Side-chain swaps in a nanobody against a bacterial DUF4143 protein

The target is a bacterial DUF4143 domain-containing protein, possibly just one domain of it: MCHFLSDVEGYKTDLHFLRDVEGREVDFLVTENRRPWFAVEVKAGSKEVSKNLTYFGQRLEIPFRYQVVSEKDVDIRKDTVRIISLDRFLVSLV

The starting binder is this nanobody: QVQLVESGGGLVQAGGSLRLSCAASGFLSRMRIDHWYRQAPGKEREWVAAIDGLGGITHYADSVKGRFTISRDNAKNTVYLQMNSLKPEDTAVYYCNVISLLSLIRVESYWGQGTQVTVSA

Predicted structure:
């Protein structure tokens, strides 16, 4: 008799581009089992939280929200959004 | 490559506490989300808690808020679930899961084999 954890192996992860009918965009969203987990928006500045990231974050109930910015030496949290410099974000992938 | 191993399950009386661990081996990027799920017999698997790999932001299912705490020890590459005020309804196999962003276009998901938690009345 084979003992598999097939119900846990069946979960699918996907990357999505987000755009609504009014042209609001977020660069990508990661889901697992059709549940949203985190979203990423790339921006030039760090002074304001992305309105699009906040909008989609609330509407889709996205738990983890990352604003990646070209400004150096940024790693701050505002509300539920982490604003982090591109170079630091890229290092976190390795 | 990546292996996740849960431990810390067992039999406990209602009102008691347990601490589960999920130790990871192999490479996981710091851009990841760590989860605990659970599955009771005859039920669908249910999400319990999540923590991000960068900054310790946490989220909980309503059924466990205030009783369970997810945390991470990066030096040990281990995620914990502290379970307090346990109820018989918490009886389940508990699984850890990691969603890891490996590049700007690649995401991988890893699962452990689970650890049994049994809460007696």
């Amino acid at each position: 008799m084979c003992h598999f954890l097939s119900d846990v192996e069946g979960y699918k992860t996907d990357l999505h581009f987000l755009r609504d009918v009014e042209g609001r965009e977020v660069d990508f969203l990661v889901t697992e089992n059709r549940r949203p987990w985190f979203a990423v928006e790339v921006k030039a500045g760090s002074k304001e939280v992305s309105k699009n990231l906040t909008y989609f974050g609330q509407r889709l109930e996205i738990p983890f929200r990352y604003q990646v910015v070209s400004e150096k030496d940024v790693d701050i949290r505002k509300d539920t959004v982490r604003i982090i410099s591109l170079d630091r974000f890229l290092v976190s992938l390795v | 490559q990546v292996q996740l191993v849960e431990s810390g399950g067992g039999l406990v009386q209602a009102g008691g506490s347990l601490r589960l661990s999920c130790a990871a081996s192999g490479f996981l990027s710091r851009m990841r989300i760590d989860h605990w799920y659970r599955q009771a017999p005859g039920k669908e698997r249910e999400w319990v808690a999540a923590i991000d790999g960068l900054g310790g932001i946490t989220h909980y299912a309503d059924s466990v808020k205030g009783r369970f705490t997810i945390s991470r020890d990066n030096a040990k590459n281990t995620v914990y679930l502290q379970m307090n005020s346990l109820k018989p309804e918490d009886t389940a196999v508990y699984y850890c899961n990691v969603i890891s962003l490996l590049s700007l276009i690649r995401v991988e998901s890893y699962w452990g084999q689970g650890t049994q938690v049994t809460v007696s009345a």

Binder M31 in CDR1 nestles among target F38, Y66, F89, S92 and L93. CDR2 covers target F64 and Y66, while CDR3 reaches target F28, V30 and E32. Numbering is sequential along each chain rather than by an antibody scheme. Every structure and binding outcome here is computed, not measured. Each round changes the incumbent, the best design so far.

1. Problem: What does D52W+L54F do in CDR2? Solution: The predicted effect is strongly negative. Binder D52 hydrogen-bonds to target Y66, and binder L54 lies against target Y66 and R82. The variant cannot be placed reliably, so crowding by the two rings is only a guess.

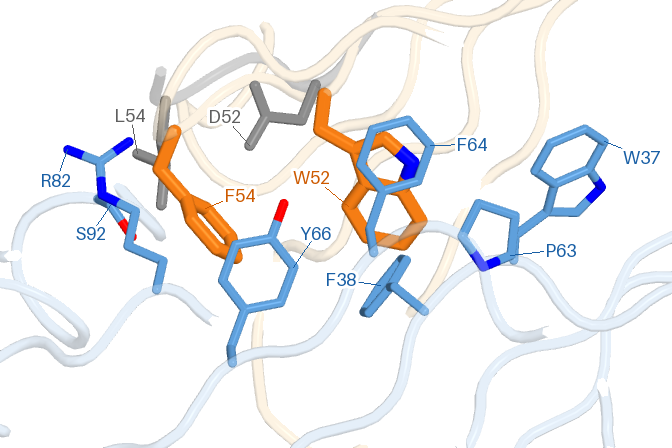
D52W+L54F overlaid on the earlier pose near target F64, Y66 and R82, with old side chains gray, new ones orange and target residues blue. Dashes in these pictures mark polar contacts in a single prediction; the description keeps to bonds found in a majority of the models.

2. Problem: How does A50F+I99N fare? Solution: Predicted binding suffers badly. In the incumbent, A50 (CDR2) and I99 (CDR3) both meet target W37. With no trustworthy pose, either added bulk at 50 or added polarity at 99 could be responsible.

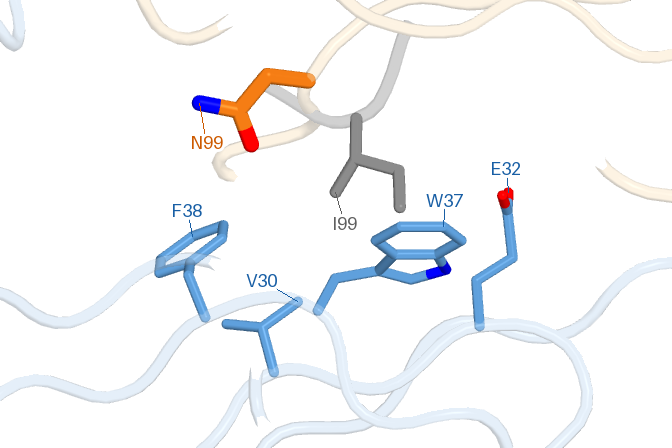
I99N on the earlier pose, near target V30, E32, W37 and F38.

3. Problem: What follows from M31F+I57E? Solution: The computed effect is sharply negative. Binder M31 occupies a largely aromatic pocket, and I57 in CDR2 rests against target F64 and R77. The variant's placement is uncertain, and neither swap can be singled out.

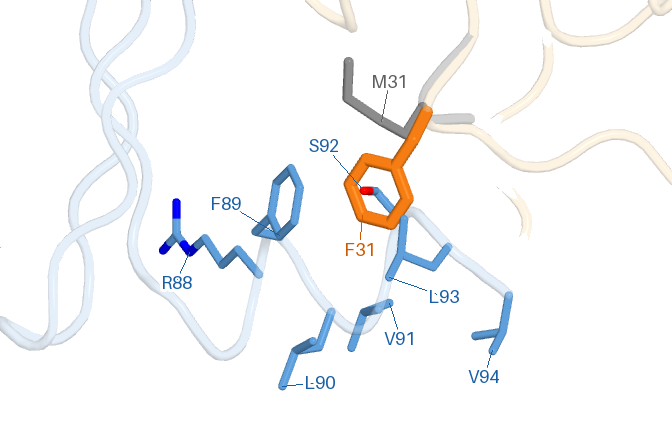
M31F on the earlier pose, near target F89, S92 and L93.

4. Problem: And I51L+L54K, both in CDR2? Solution: Again the prediction is strongly negative. Binder I51 only grazes target F64, while L54 contacts target R82, which might repel a lysine. No dependable pose emerges to check this.

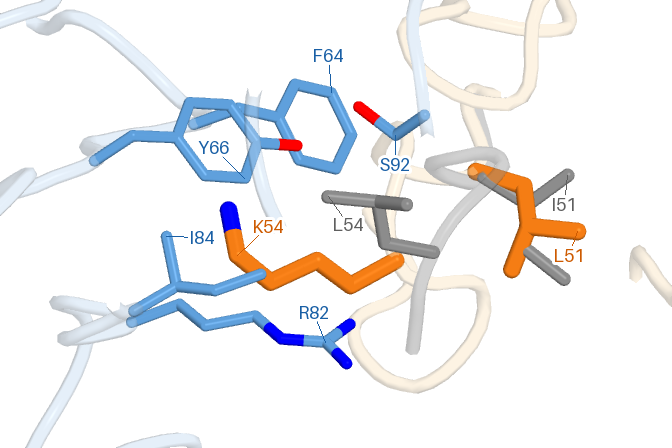
I51L+L54K on the earlier pose, near target F64, Y66 and R82.

5. Problem: What comes of L101W+S103V in CDR3? Solution: The predicted effect is negative. Binder W101 keeps leucine's contacts with target F28 and F38, trading L93 for V40 and F89; V103 has no stable partner. CDR1 loses a backbone hydrogen bond to target S92, so the larger ring may shift the neighbouring loop.

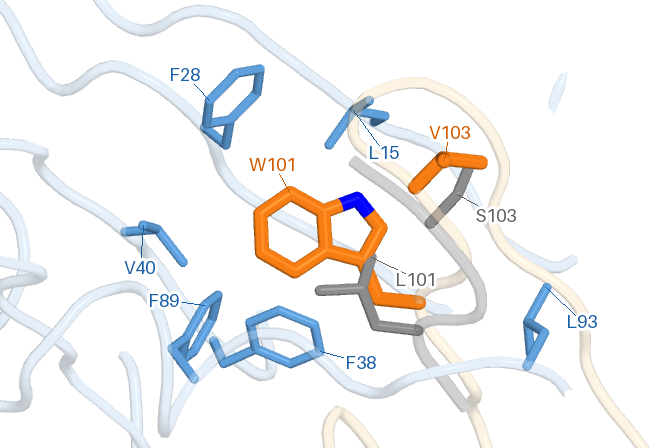
L101W+S103V near target F28, F38, V40, F89 and L93.

6. Problem: How does H35I+I105D compare? Solution: It has a positive predicted effect and becomes the incumbent. Position 35 in CDR1 still meets target W37, now with a nonpolar side chain that may suit the ring better. Position 105 in CDR3 still just brushes target L15, while binder L101 and L104 gain contact with target F89.

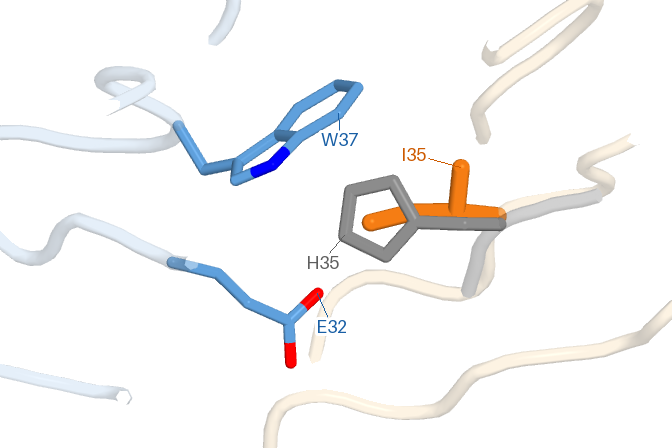
H35I beside target E32 and W37.

7. Problem: What happens with R30H+L102I? Solution: The predicted effect is neutral, and the incumbent stays. Position 30 in CDR1 loses its backbone hydrogen bond to target S92, and 102 in CDR3 loses its faint touch on target L93. These losses apparently cost little.

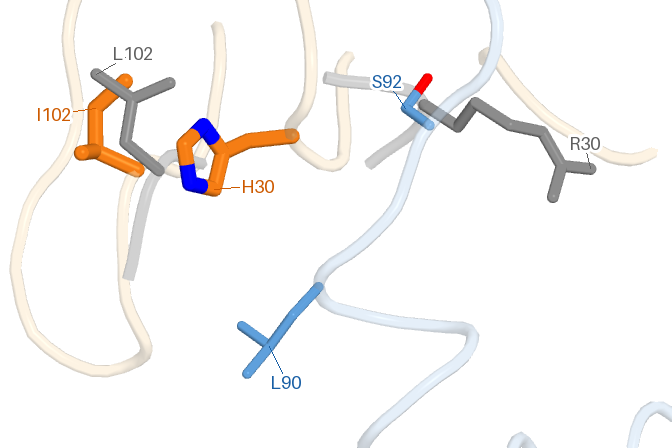
R30H+L102I near target L90 and S92, with the old binder laid onto the new pose.

8. Problem: Where does I57E+R106S lead? Solution: The prediction is positive, and both swaps carry forward. Binder E57 retains isoleucine's packing against target F64 and R77 and adds a salt bridge to R77. Position 106 in CDR3 remains marginal beside target L15. The charge pair is the likelier cause, though it is not isolated.

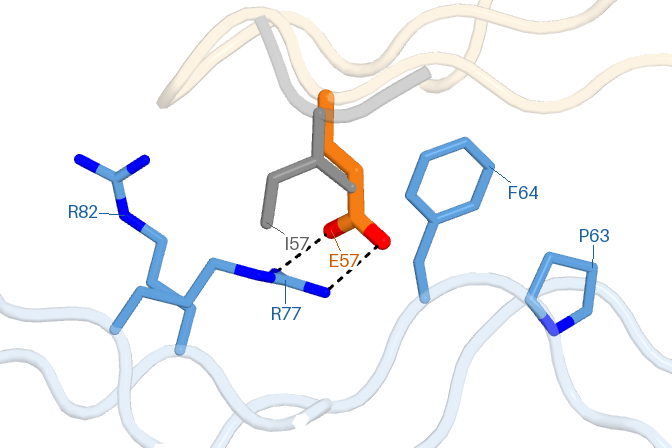
I57E near target P63, F64, R77 and R82.

9. Problem: What about I99T+L102F in CDR3? Solution: A large negative effect is predicted. Binder I99 sits against target E32 and W37, whereas the smaller, polar T99 only skims its surroundings. F102 finds no lasting contact, and binder S109 loses its hydrogen bond to target E32. Threonine may underfill the site.

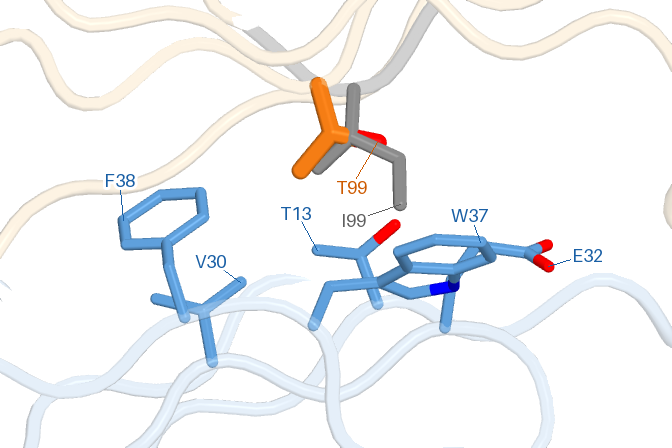
I99T among target T13, V30, E32, W37 and F38.

10. Problem: What does I33Y+A50S bring? Solution: The modelled effect is heavily negative, and the pose becomes uncertain. Binder I33 (CDR1) contacts target F38 and F64, and A50 contacts target W37 and F64. This aromatic patch may prefer compact, nonpolar partners.

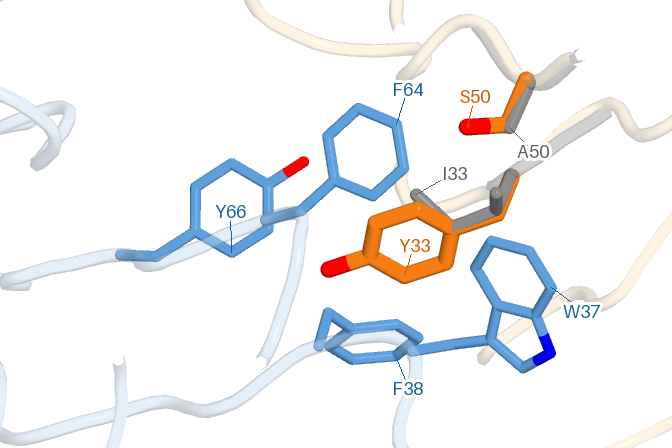
I33Y+A50S on the earlier pose, near target W37, F38, F64 and Y66.

11. Problem: How does M31F+D105T turn out? Solution: Predicted binding is essentially unchanged, so neither swap is kept. Binder F31 reproduces methionine's contacts, and T105 stays peripheral. The pocket can apparently hold a ring. Both swaps from round 3 have now been tolerated in other combinations, leaving that result unexplained.

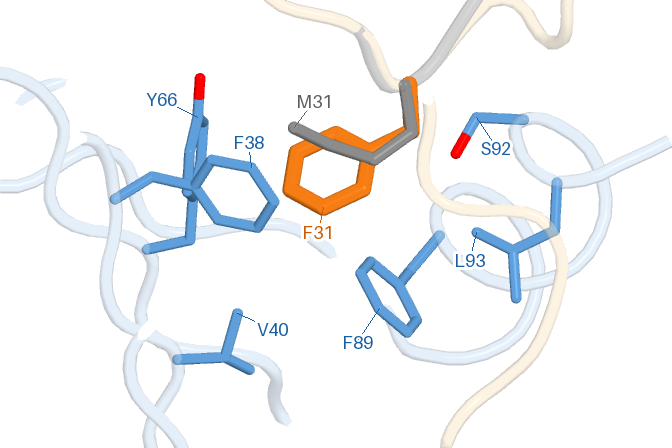
M31F among target F38, Y66, F89, S92 and L93.

12. Problem: What is the result of G55H+L104I? Solution: The predicted effect is strongly negative. Binder G55 (CDR2) lies at the edge of target R82, and L104 (CDR3) meets target F89 and L90. Losing glycine's flexibility or moving leucine's branch could disturb a loop, but there is no credible pose to tell.

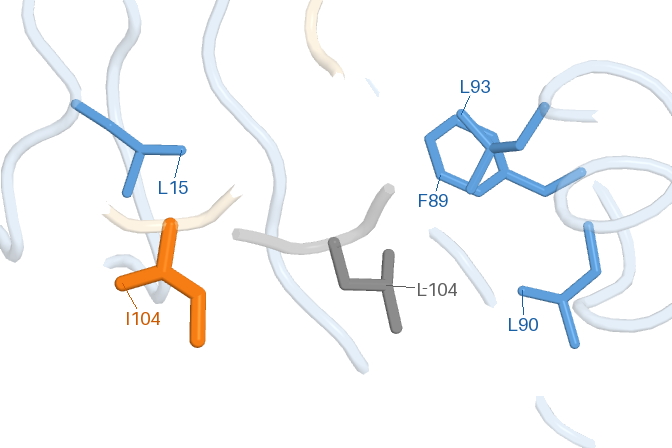
L104I on the earlier pose, near target L15, F89, L90 and L93.

13. Problem: What does S29L+D105E change? Solution: The computed outcome is markedly negative. In CDR1, serine's packing against target L93 gives way to a glancing leucine contact. Binder E105 only brushes target H3 and L15. These modest changes do not explain so large a drop.

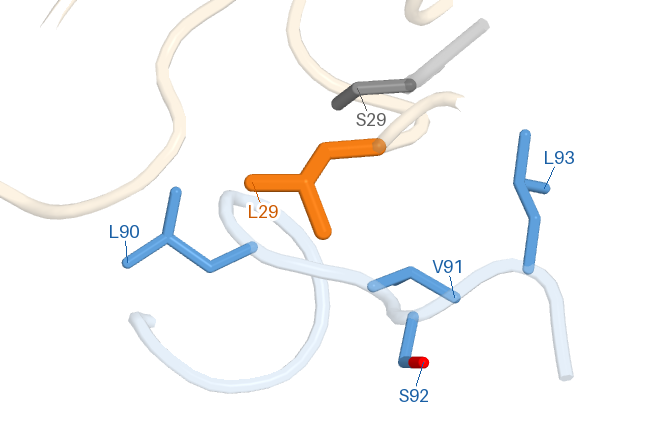
S29L near target L90, V91, S92 and L93.

14. Problem: How is binding affected by E57R+S109K? Solution: The predicted effect is severely negative, with no reliable placement. The swaps remove the acid paired with target R77 and the CDR3 hydroxyl bonded to target E32. Arginine facing arginine should repel, although the long lysine may also fit poorly.

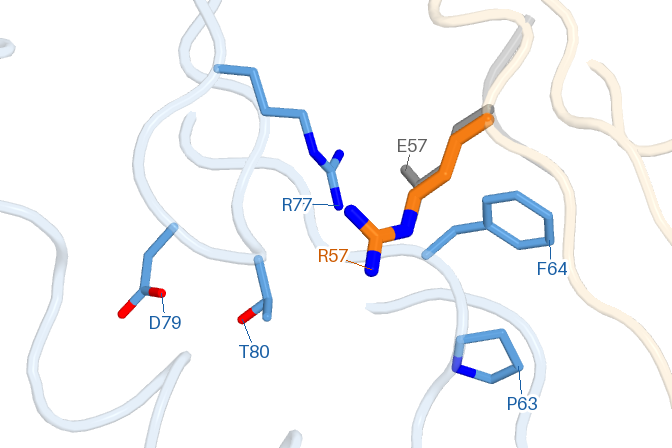
E57R on the earlier pose, near target F64, R77 and D79.

15. Problem: What do the CDR3 swaps I99F+L101F do? Solution: Their predicted effect is negative. Binder F99 adds contacts with target T13, V30 and F38, and F101 trades target L93 for V40. Meanwhile binder M31 loses target F38, and binder L54 loses target Y66. The rings seem to gain contacts at the other loops' expense.

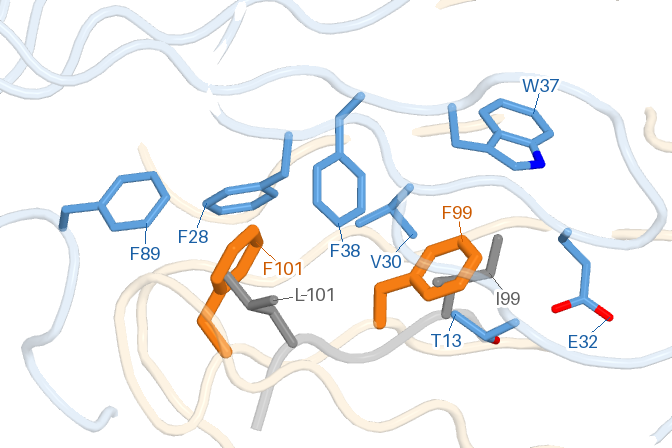
I99F+L101F near target T13, F28, V30, W37, F38 and F89.

16. Problem: How does I35H+L102P perform? Solution: The prediction is negative. Binder H35 still meets target W37, and P102, like leucine, hardly reaches target L93. Binder L54 and L101 lose contact with target F89. This fits a preference for isoleucine at 35, though proline may also distort CDR3.

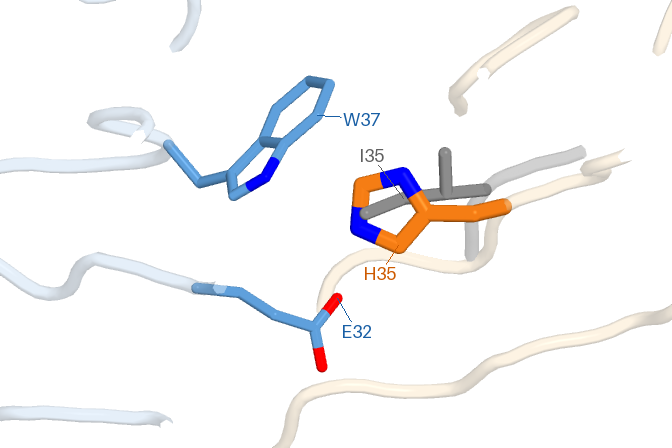
I35H beside target E32 and W37.

17. Problem: What results from L28V+E108P? Solution: The predicted effect is positive, making this the incumbent. Neither 28 (CDR1) nor 108 (CDR3) holds a stable target contact before or after. Binder V107, however, gains a backbone hydrogen bond to target T13 and packing against target V30. Proline may steady that stretch, though valine could contribute too.

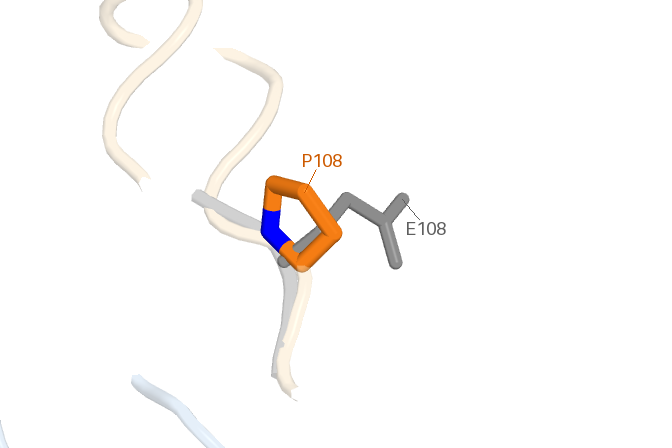
E108P, with no target residue close enough to draw.

18. Problem: What is the effect of I35H+E57D? Solution: It is predicted to be strongly negative. Binder H35 keeps contact with target W37, but D57 retains only target F64 and loses the salt bridge to R77. Aspartate, one carbon shorter than glutamate, probably cannot reach; histidine may add to the cost.

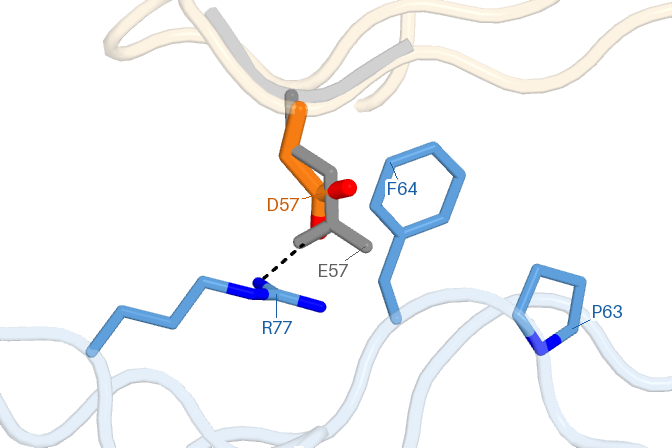
E57D near target P63, F64 and R77.

The best design comes from round 17 and carries L28V+H35I+I57E+I105D+R106S+E108P. It has a confidently modelled interface and is predicted to bind far better than the start: QVQLVESGGGLVQAGGSLRLSCAASGFVSRMRIDIWYRQAPGKEREWVAAIDGLGGETHYADSVKGRFTISRDNAKNTVYLQMNSLKPEDTAVYYCNVISLLSLDSVPSYWGQGTQVTVSA

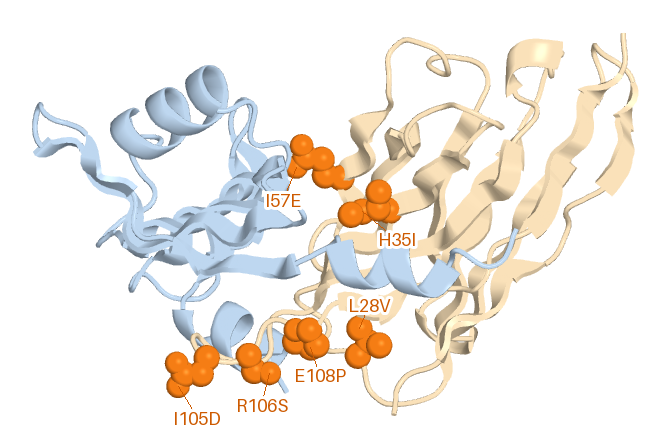
The final complex, with the target pale blue, the binder pale orange and side chains that differ from the start as orange spheres.

The predictions favor a binder that covers this target's aromatic surface with moderately sized nonpolar side chains. That means methionine or phenylalanine at 31, isoleucine at 33, 35 and 99, alanine at 50, and leucine at 54, 101 and 104. Together these meet target F28, W37, F38, F64, Y66, F89 and L93.

Around that core, the models favor matched polar partners: binder E57 for target R77, binder D52 for target Y66, and binder N97 and S109 for target E32. Proline at 108 may help binder V107 bond to target T13.

The predictions argue against large rings at 99 and 101, small polar residues at 99, histidine at 35, and a shorter acid or positive charge at 57. Since every swap was tested in a pair, these single-position preferences remain inferences.